Biochemist: The target is dynein axonemal light chain 1, from animals.

Its sequence: MDAALNQLVSCEKLSLSTNTIERITNLNGLKSLKILSLGRNNIKNLSGLDAVSDTLEQLWISYNLIEKLKGIQVLKKLMVLYMTNNLVKDWAEFQKLSDLPSLVELNFVGNPLEEKHSSDGDWKDHALKRLPNLNKLDGDNIVKDTGDDDDDDA

The starting minibinder, 70 residues long: SELRVEIEIPGFRYRFEDGRLVSRRRLDPGRRPPEVRAVRSSRRPADNAIDLEIEFENGSVIRLSLVVAR

Structure prediction before any mutation:
């Protein structure tokens, strides 16, 4: 029994923010990781996250250089994605976020795609059409119709 | 050039800078934190890869590898 008191360290949050990271290569051994903060780095792609794909619930990766979201789809438990001020510019990349079955909160302000559509006044409408399960977008709570009689009876 | 790393385990937060433990904060006052036995950091100049290893006194090890800008 006393040997069992040597419990494994269960790291649930790792912050590597405000470094000059260009790429994550290995996070093996972080088997309980829930929150990964990579904000304010030089990251261009989402490789290297397979090791935490089964546990990661939040990815904070704002202020990076991400253009392509290849790799995001492995994060099956991801509920929160903060990626403000990256370089995503087209809907085909944005659409990859729909492969995230648990995603309910997104920060995307400051990407070229968002800036273009905000200037046209249609950013939220287009984003929520593609990601209807969001409860929060860019800091705004998404209000759902909660009427008791839900007139969708029609 | 300084690598900043912060980790949280239940009840505690550890901060490392430049391969050294610089602070440990208790988030749950009823628990004693696992002690850090060693921090090992290496940087490969040719590809700017950093390997970091944090070993705790109970034998647990956290390892990560990353590439940094020049």
């Amino acid at each position: 029994m006393d040997a069992a008191l040597n419990q494994l360290v269960s790291c649930e949050k790792l912050s590597l923010s405000t470094n000059t990271i260009e790429r994550i290569t290995n996070l093996n051994g972080l088997k309980s990781l829930k929150i990964l903060s990579l904000g304010r780095n030089n990251i261009k792609n989402l490789s290297g996250l397979d090791a935490v794909s089964d546990t990661l619930e939040q990815l904070w990766i704002s202020y990076n250089l991400i253009e392509k979201l290849k790799g995001i789809q492995v994060l099956k438990k991801l509920m929160v994605l903060y990626m403000t001020n990256n370089l995503v510019k087209d809907w085909a990349e944005f659409q990859k976020l729909s492969d995230l079955p648990s995603l309910v909160e997104l920060n995307f302000v400051g990407n070229p795609l968002e800036e273009k559509h905000s200037s046209d006044g249609d950013w939220k409408d287009h984003a929520l059409k593609r990601l209807p399960n969001l409860n929060k977008l860019d800091g705004d709570n998404i209000v759902k119709d909660t009427g008791d009689d839900d007139d969708d009876d029609a | 050039s300084e690598l900043r790393v912060e980790i949280e385990i239940p009840g505690f937060r550890y901060r490392f800078e430049d391969g050294r433990l610089v602070s440990r904060r208790r988030l749950d006052p009823g628990r004693r934190p696992p002690e850090v036995r060693a921090v090992r950091s290496s940087r490969r100049p040719a590809d700017n890869a950093i390997d970091l290893e944090i070993e705790f006194e109970n034998g647990s090890v956290i390892r990560l590898s990353l590439v940094v800008a020049r």

Where do they meet?

Structural biologist: Mostly along the target's strands and loops from Gln7 to Leu30, where the binder's first and sixth strands pair with the target backbone. All structures and binding changes here are computed predictions, not observations.

Biochemist: What do the binder edits Ile9 to Leu, Phe56 to Thr and Ala69 to Glu do?

Structural biologist: That variant scores far below the parent sequence, meaning the best design so far. Originally, Ile9 and Phe56 touch target Val9, and Ala69 touches target Glu22. Lost hydrophobic packing or charge repulsion may matter, but no reliable complex is predicted.

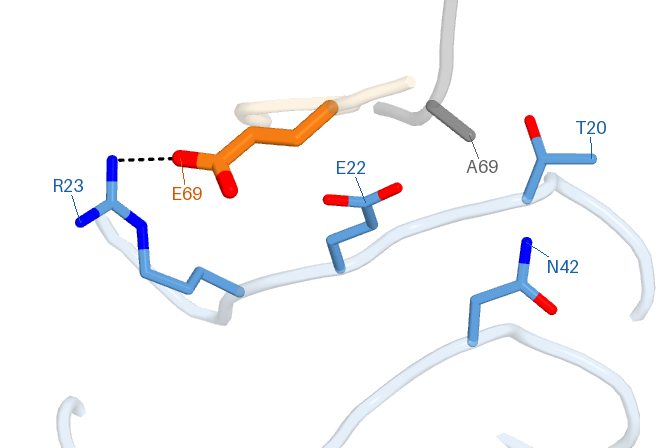
Ala69 to Glu, old side chain gray and new orange, with target Thr20, Glu22, Arg23 and Asn42 in blue. Each close-up shows one of several predicted models, with close polar atoms joined by dashes; the text follows the consensus of the predictions, so the two can differ.

Biochemist: And Val5 to Asn, Asn58 to Leu and Ala69 to Glu?

Structural biologist: It also scores far below, and its placement is uncertain. Val5's contact with target Leu16 and Asn58's hydrogen bond to target Gln7 are at risk, and Glu69 could again repel target Glu22.

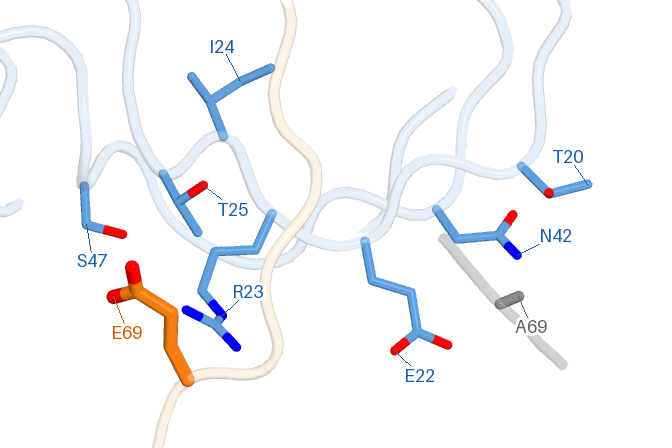
Ala69 to Glu, overlaid on the parent's pose, near target Thr20, Glu22 and Arg23.

Biochemist: What about Glu35 to Ile, Glu53 to Arg and Arg63 to Pro?

Structural biologist: It scores about level, so the parent sequence stays. Positions 35 and 53 have no lasting target contact either way, and Pro63 trades arginine's glancing contacts for one with target Gly29.

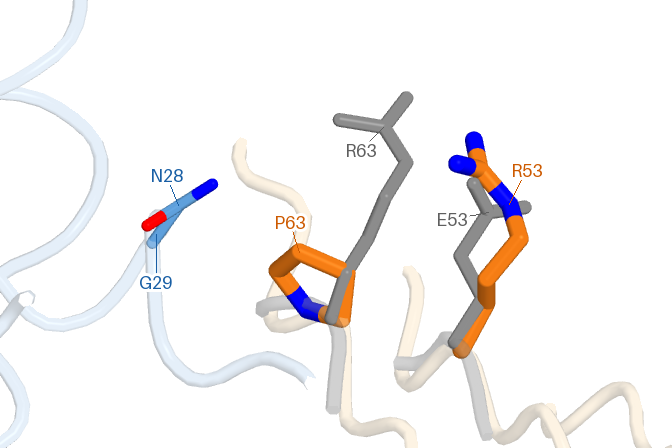
Arg63 to Pro and Glu53 to Arg, with target Asn28 and Gly29.

Biochemist: Val67 to Leu with Ala69 to Arg?

Structural biologist: The pair scores below the parent sequence. Both positions keep their backbone bonds and packing, but binder Leu66 loses target Ile24, so the larger side chains may shift the sixth strand.

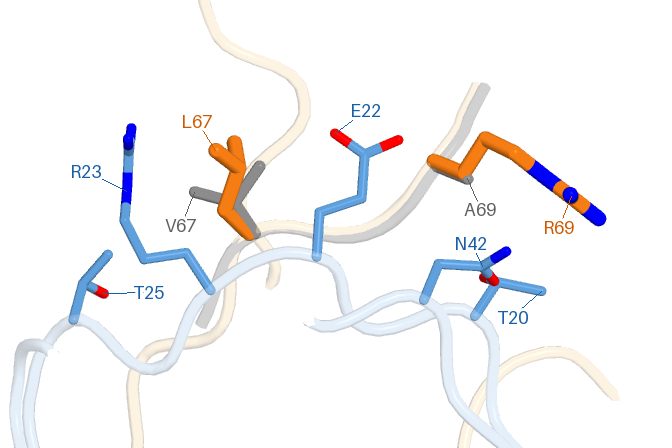
Val67 to Leu and Ala69 to Arg, with target Thr20, Glu22 and Arg23.

Biochemist: How do Asn58 to Gln, Leu64 to Tyr and Val68 to Leu fare?

Structural biologist: They score far below. Tyr64 reaches target Leu16 as well as Leu14, but Gln58 loses target Gln7, Leu68 loses target Thr20, and Leu66 leaves target Ile24. The added bulk may crowd the interface.

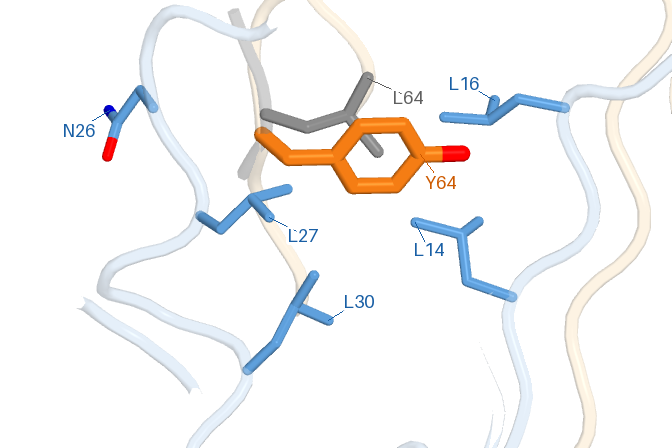
Leu64 to Tyr, among target Leu14, Leu16, Leu27 and Leu30.

Biochemist: Ser65 to Gln and Val67 to Trp?

Structural biologist: This variant scores far below. Position 65 gives up its backbone bonds to target Thr25 and Asn26, and position 67 its bond to target Arg23, suggesting that bulk here disturbs strand pairing.

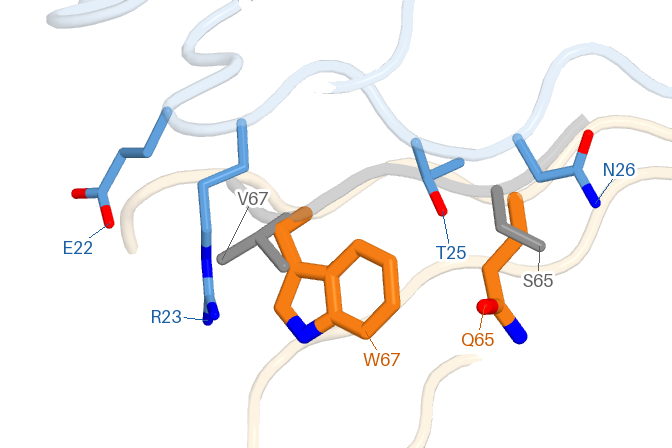
Val67 to Trp and Ser65 to Gln, with target Arg23, Thr25 and Asn26.

Biochemist: Asn58 to Asp, Val67 to Leu and Val68 to Ala?

Structural biologist: Together they score far below. Val68 rests against target Thr20 and Ile21, which the shorter alanine only grazes. The hydrogen bond to target Gln7 goes too, as does Leu66's contact with target Ile24.

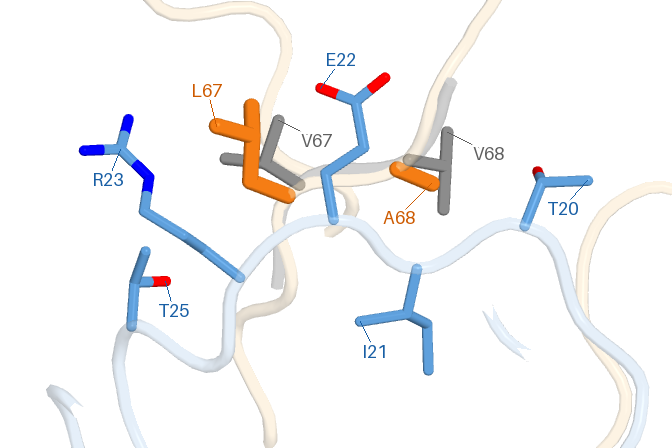
Val67 to Leu and Val68 to Ala, with target Thr20, Ile21 and Arg23.

Biochemist: What of Pro10 to Lys and Ala69 to Ile?

Structural biologist: These loop edits score below the parent sequence. Ile69 adds packing against target Thr20 and Asn42, but flexible Lys10 only brushes target Ser10, where proline sits against both Ser10 and Glu12.

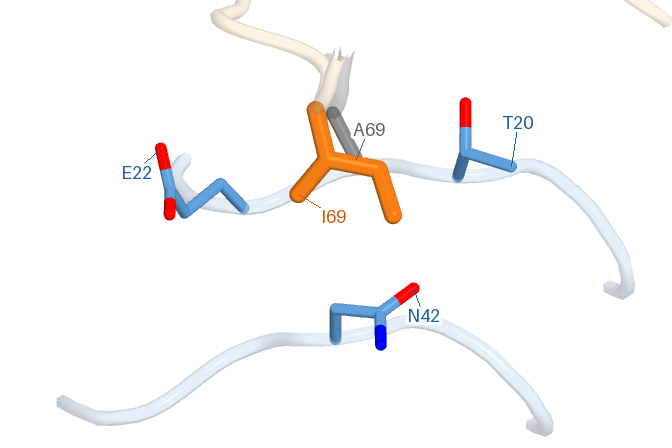
Ala69 to Ile, with target Thr20, Glu22 and Asn42.

Biochemist: Leu52 to Phe and Leu66 to Phe?

Structural biologist: This scores above the parent sequence, and both edits carry forward. Phe66 keeps the hydrophobic patch of target Leu16, Ile21 and Ile24, and adds a backbone hydrogen bond to target Thr25, though binder Leu3 leaves target Asn19. Phe52 has no stable target contact but might help within the binder, so neither edit takes sole credit.

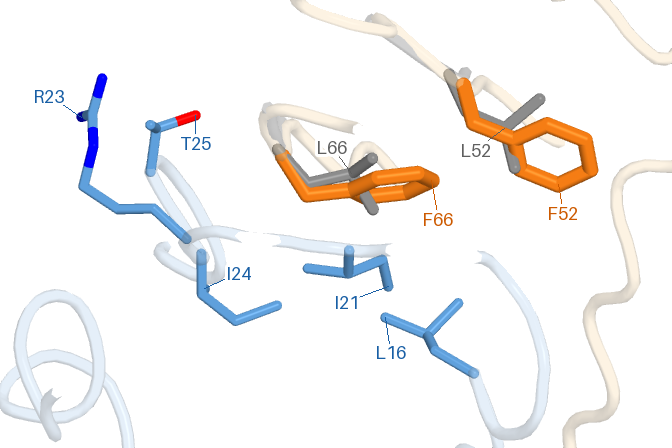
Leu66 to Phe and Leu52 to Phe, with target Leu16, Ile21, Ile24 and Thr25.

Biochemist: Val5 to Phe, Glu8 to Gln and Phe66 to Tyr?

Structural biologist: They score far below the new parent sequence. Phe5 still touches target Leu16, but the more polar Tyr66 does not. Neutral Gln8 loses the salt bridge to target Lys13, and hydrogen bonds to target Gln7 and Val9 disappear.

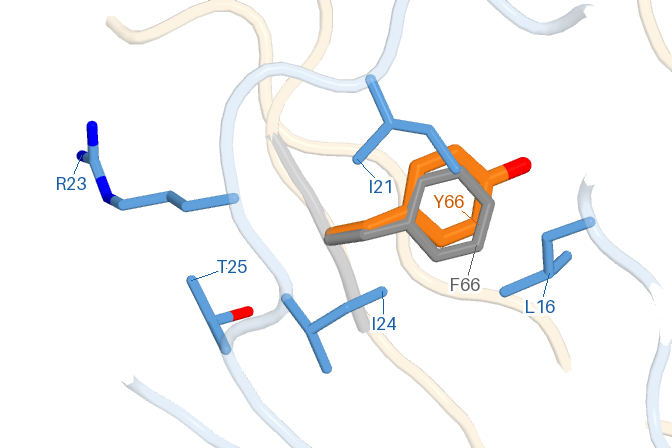
Phe66 to Tyr, with target Leu16, Ile21 and Ile24.

Biochemist: How about Ile9 to Val, Asn58 to Ser and Leu64 to Ile?

Structural biologist: That variant scores above the parent sequence and replaces it. Ile64 keeps target Leu14 and exchanges target Leu30 for Leu16 and Leu27. Binder Val9 loses target Cys11, and Ser58 the bond to target Gln7. Isoleucine's branching may suit the leucine cluster, though that edit is not isolated.

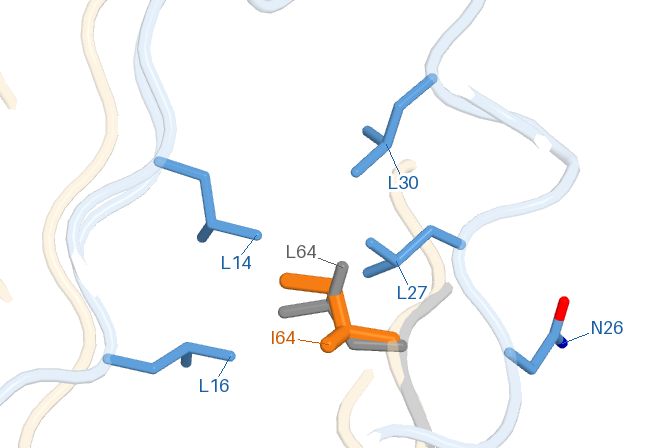
Leu64 to Ile, among target Leu14, Leu16, Leu27 and Leu30.

Biochemist: Ile62 to Pro, Phe66 to Ser and Val68 to Ala?

Structural biologist: These score far below, with no dependable binding arrangement. Smaller side chains probably uncover the patch around target Ile21, while proline, replacing the isoleucine against target Cys11, may distort the sixth strand.

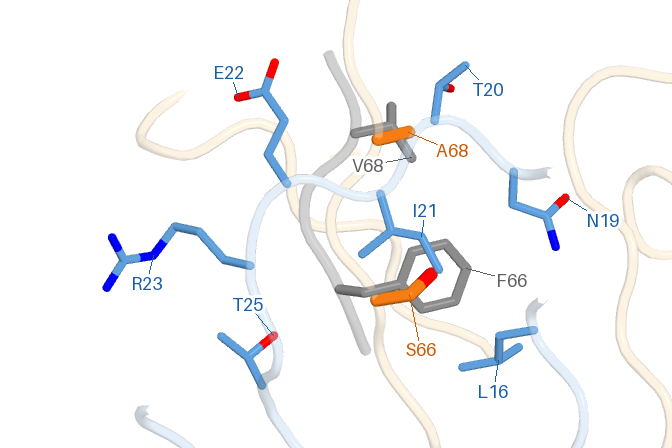
Phe66 to Ser and Val68 to Ala, with target Leu16, Thr20 and Ile21.

Biochemist: Arg4 to Leu and Ile64 to Asn?

Structural biologist: The pair scores far below. Leu4 keeps the backbone bond to target Asn19. Asn64 bonds to target Asn26's backbone but abandons the leucine cluster, probably a poor trade, and binder Ser65 loses its pairing with target Thr25.

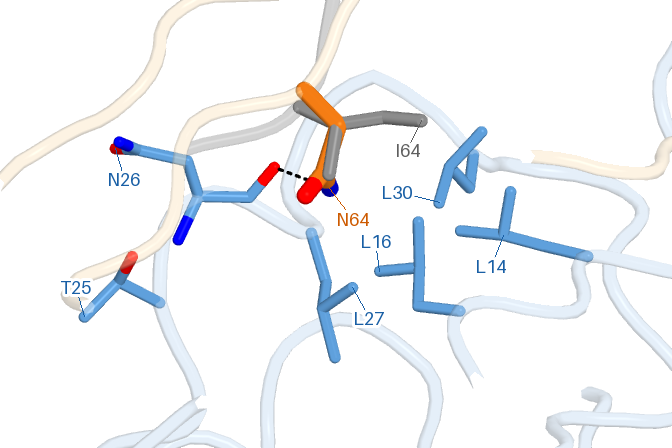
Ile64 to Asn, with target Leu14, Leu16, Asn26 and Leu27.

Biochemist: And Phe56 to Leu with Ala69 to Tyr?

Structural biologist: It scores far below. Leucine may cover target Val9 less well, or tyrosine may crowd target Glu22, but the complex is too uncertain for contacts to tell.

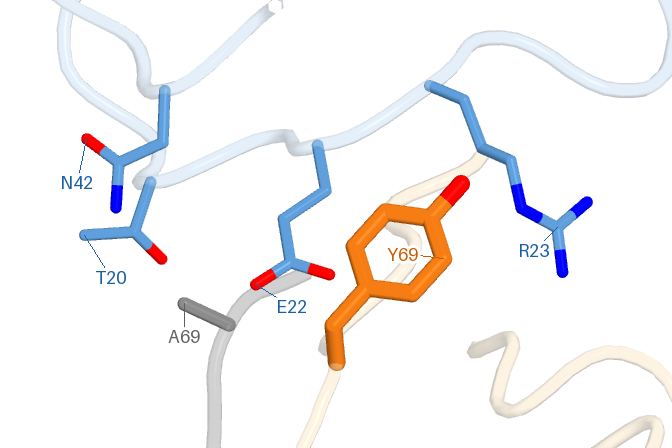
Ala69 to Tyr, overlaid on the parent's pose, near target Thr20, Glu22 and Asn42.

Biochemist: Binder Val9 to Thr, Phe56 to Ile and Ser65 to Asn?

Structural biologist: This set scores below the parent sequence. Asn65 gains a hydrogen bond to target Asn26, but positions 9, 56 and 60 stop packing against target Val9, and Glu8's salt bridge to target Lys13 breaks.

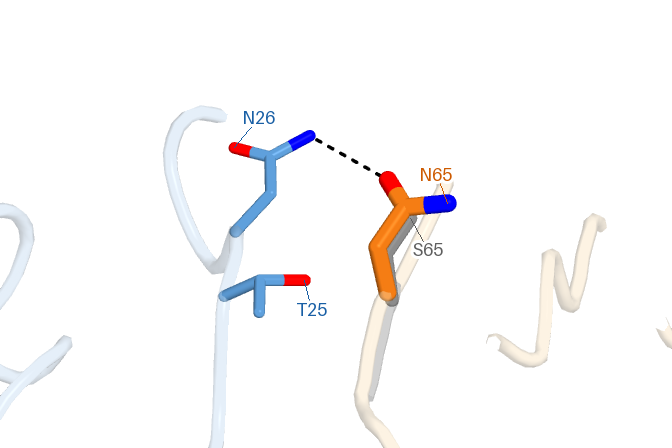
Ser65 to Asn, with target Thr25 and Asn26.

Biochemist: Leu3 to Met, Pro34 to Arg and Glu57 to Pro?

Structural biologist: They score far below. Pro34 lies against target Val9, a nonpolar contact that arginine loses. The other two positions make little or no contact before or after, though Pro57 might strain its loop.

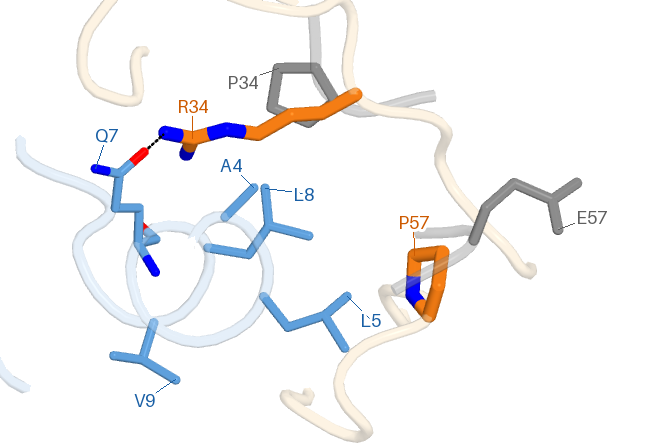
Pro34 to Arg and Glu57 to Pro, with target Gln7, Leu8 and Val9.

Biochemist: Binder Val9 to Ile and Phe66 to Leu?

Structural biologist: These reversions score about the same, so the parent sequence stays. Ile9 regains target Cys11, while Leu66 loses target Leu16 but holds Ile21 and Ile24. An aromatic ring seems dispensable in this combination.

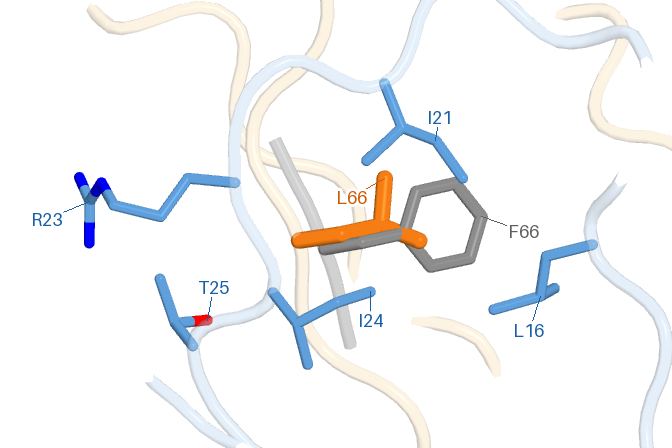
Phe66 to Leu, with target Leu16, Ile21 and Ile24.

Biochemist: Which design is best overall?

Structural biologist: The one carrying Ile9 to Val, Leu52 to Phe, Asn58 to Ser, Leu64 to Ile and Leu66 to Phe. It scores far above the start, with a confidently predicted interface.

Its sequence: SELRVEIEVPGFRYRFEDGRLVSRRRLDPGRRPPEVRAVRSSRRPADNAIDFEIEFESGSVIRISFVVAR

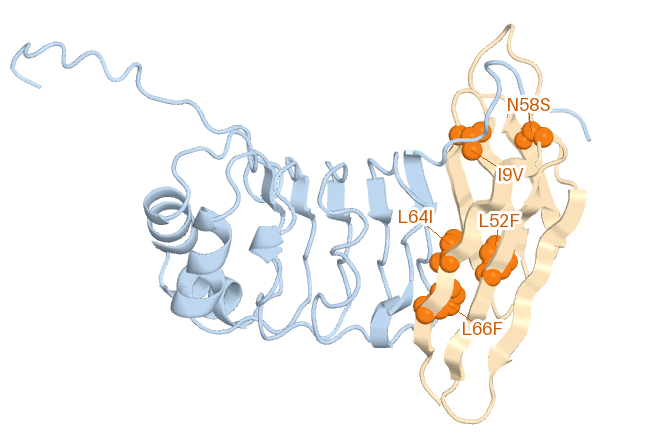
The whole final complex, target pale blue and binder pale orange, with side chains that differ from the start as orange spheres.

Biochemist: So what does this target want from a binder?

Structural biologist: The predictions favor backbone pairing on two sides: binder Glu6 and Glu8 with target Ser15, Glu12 and Lys13, and binder Ser65, Val67 and Ala69 along target Thr20 to Asn26. Between them they favor hydrophobic side chains: isoleucine at 64 against the target's leucines, phenylalanine or leucine at 66 against target Ile21 and Ile24, and valine at 68. They also favor surrounding target Val9 with binder Pro34, Phe56 and valine or isoleucine at 9, and keeping an acid at 8 for target Lys13.

They disfavor polar residues at 64 or 66, alanine at 68, a smaller residue at 56, and larger ones at 65, 67 or 69. Since the edits come in groups, each single-position preference remains an inference.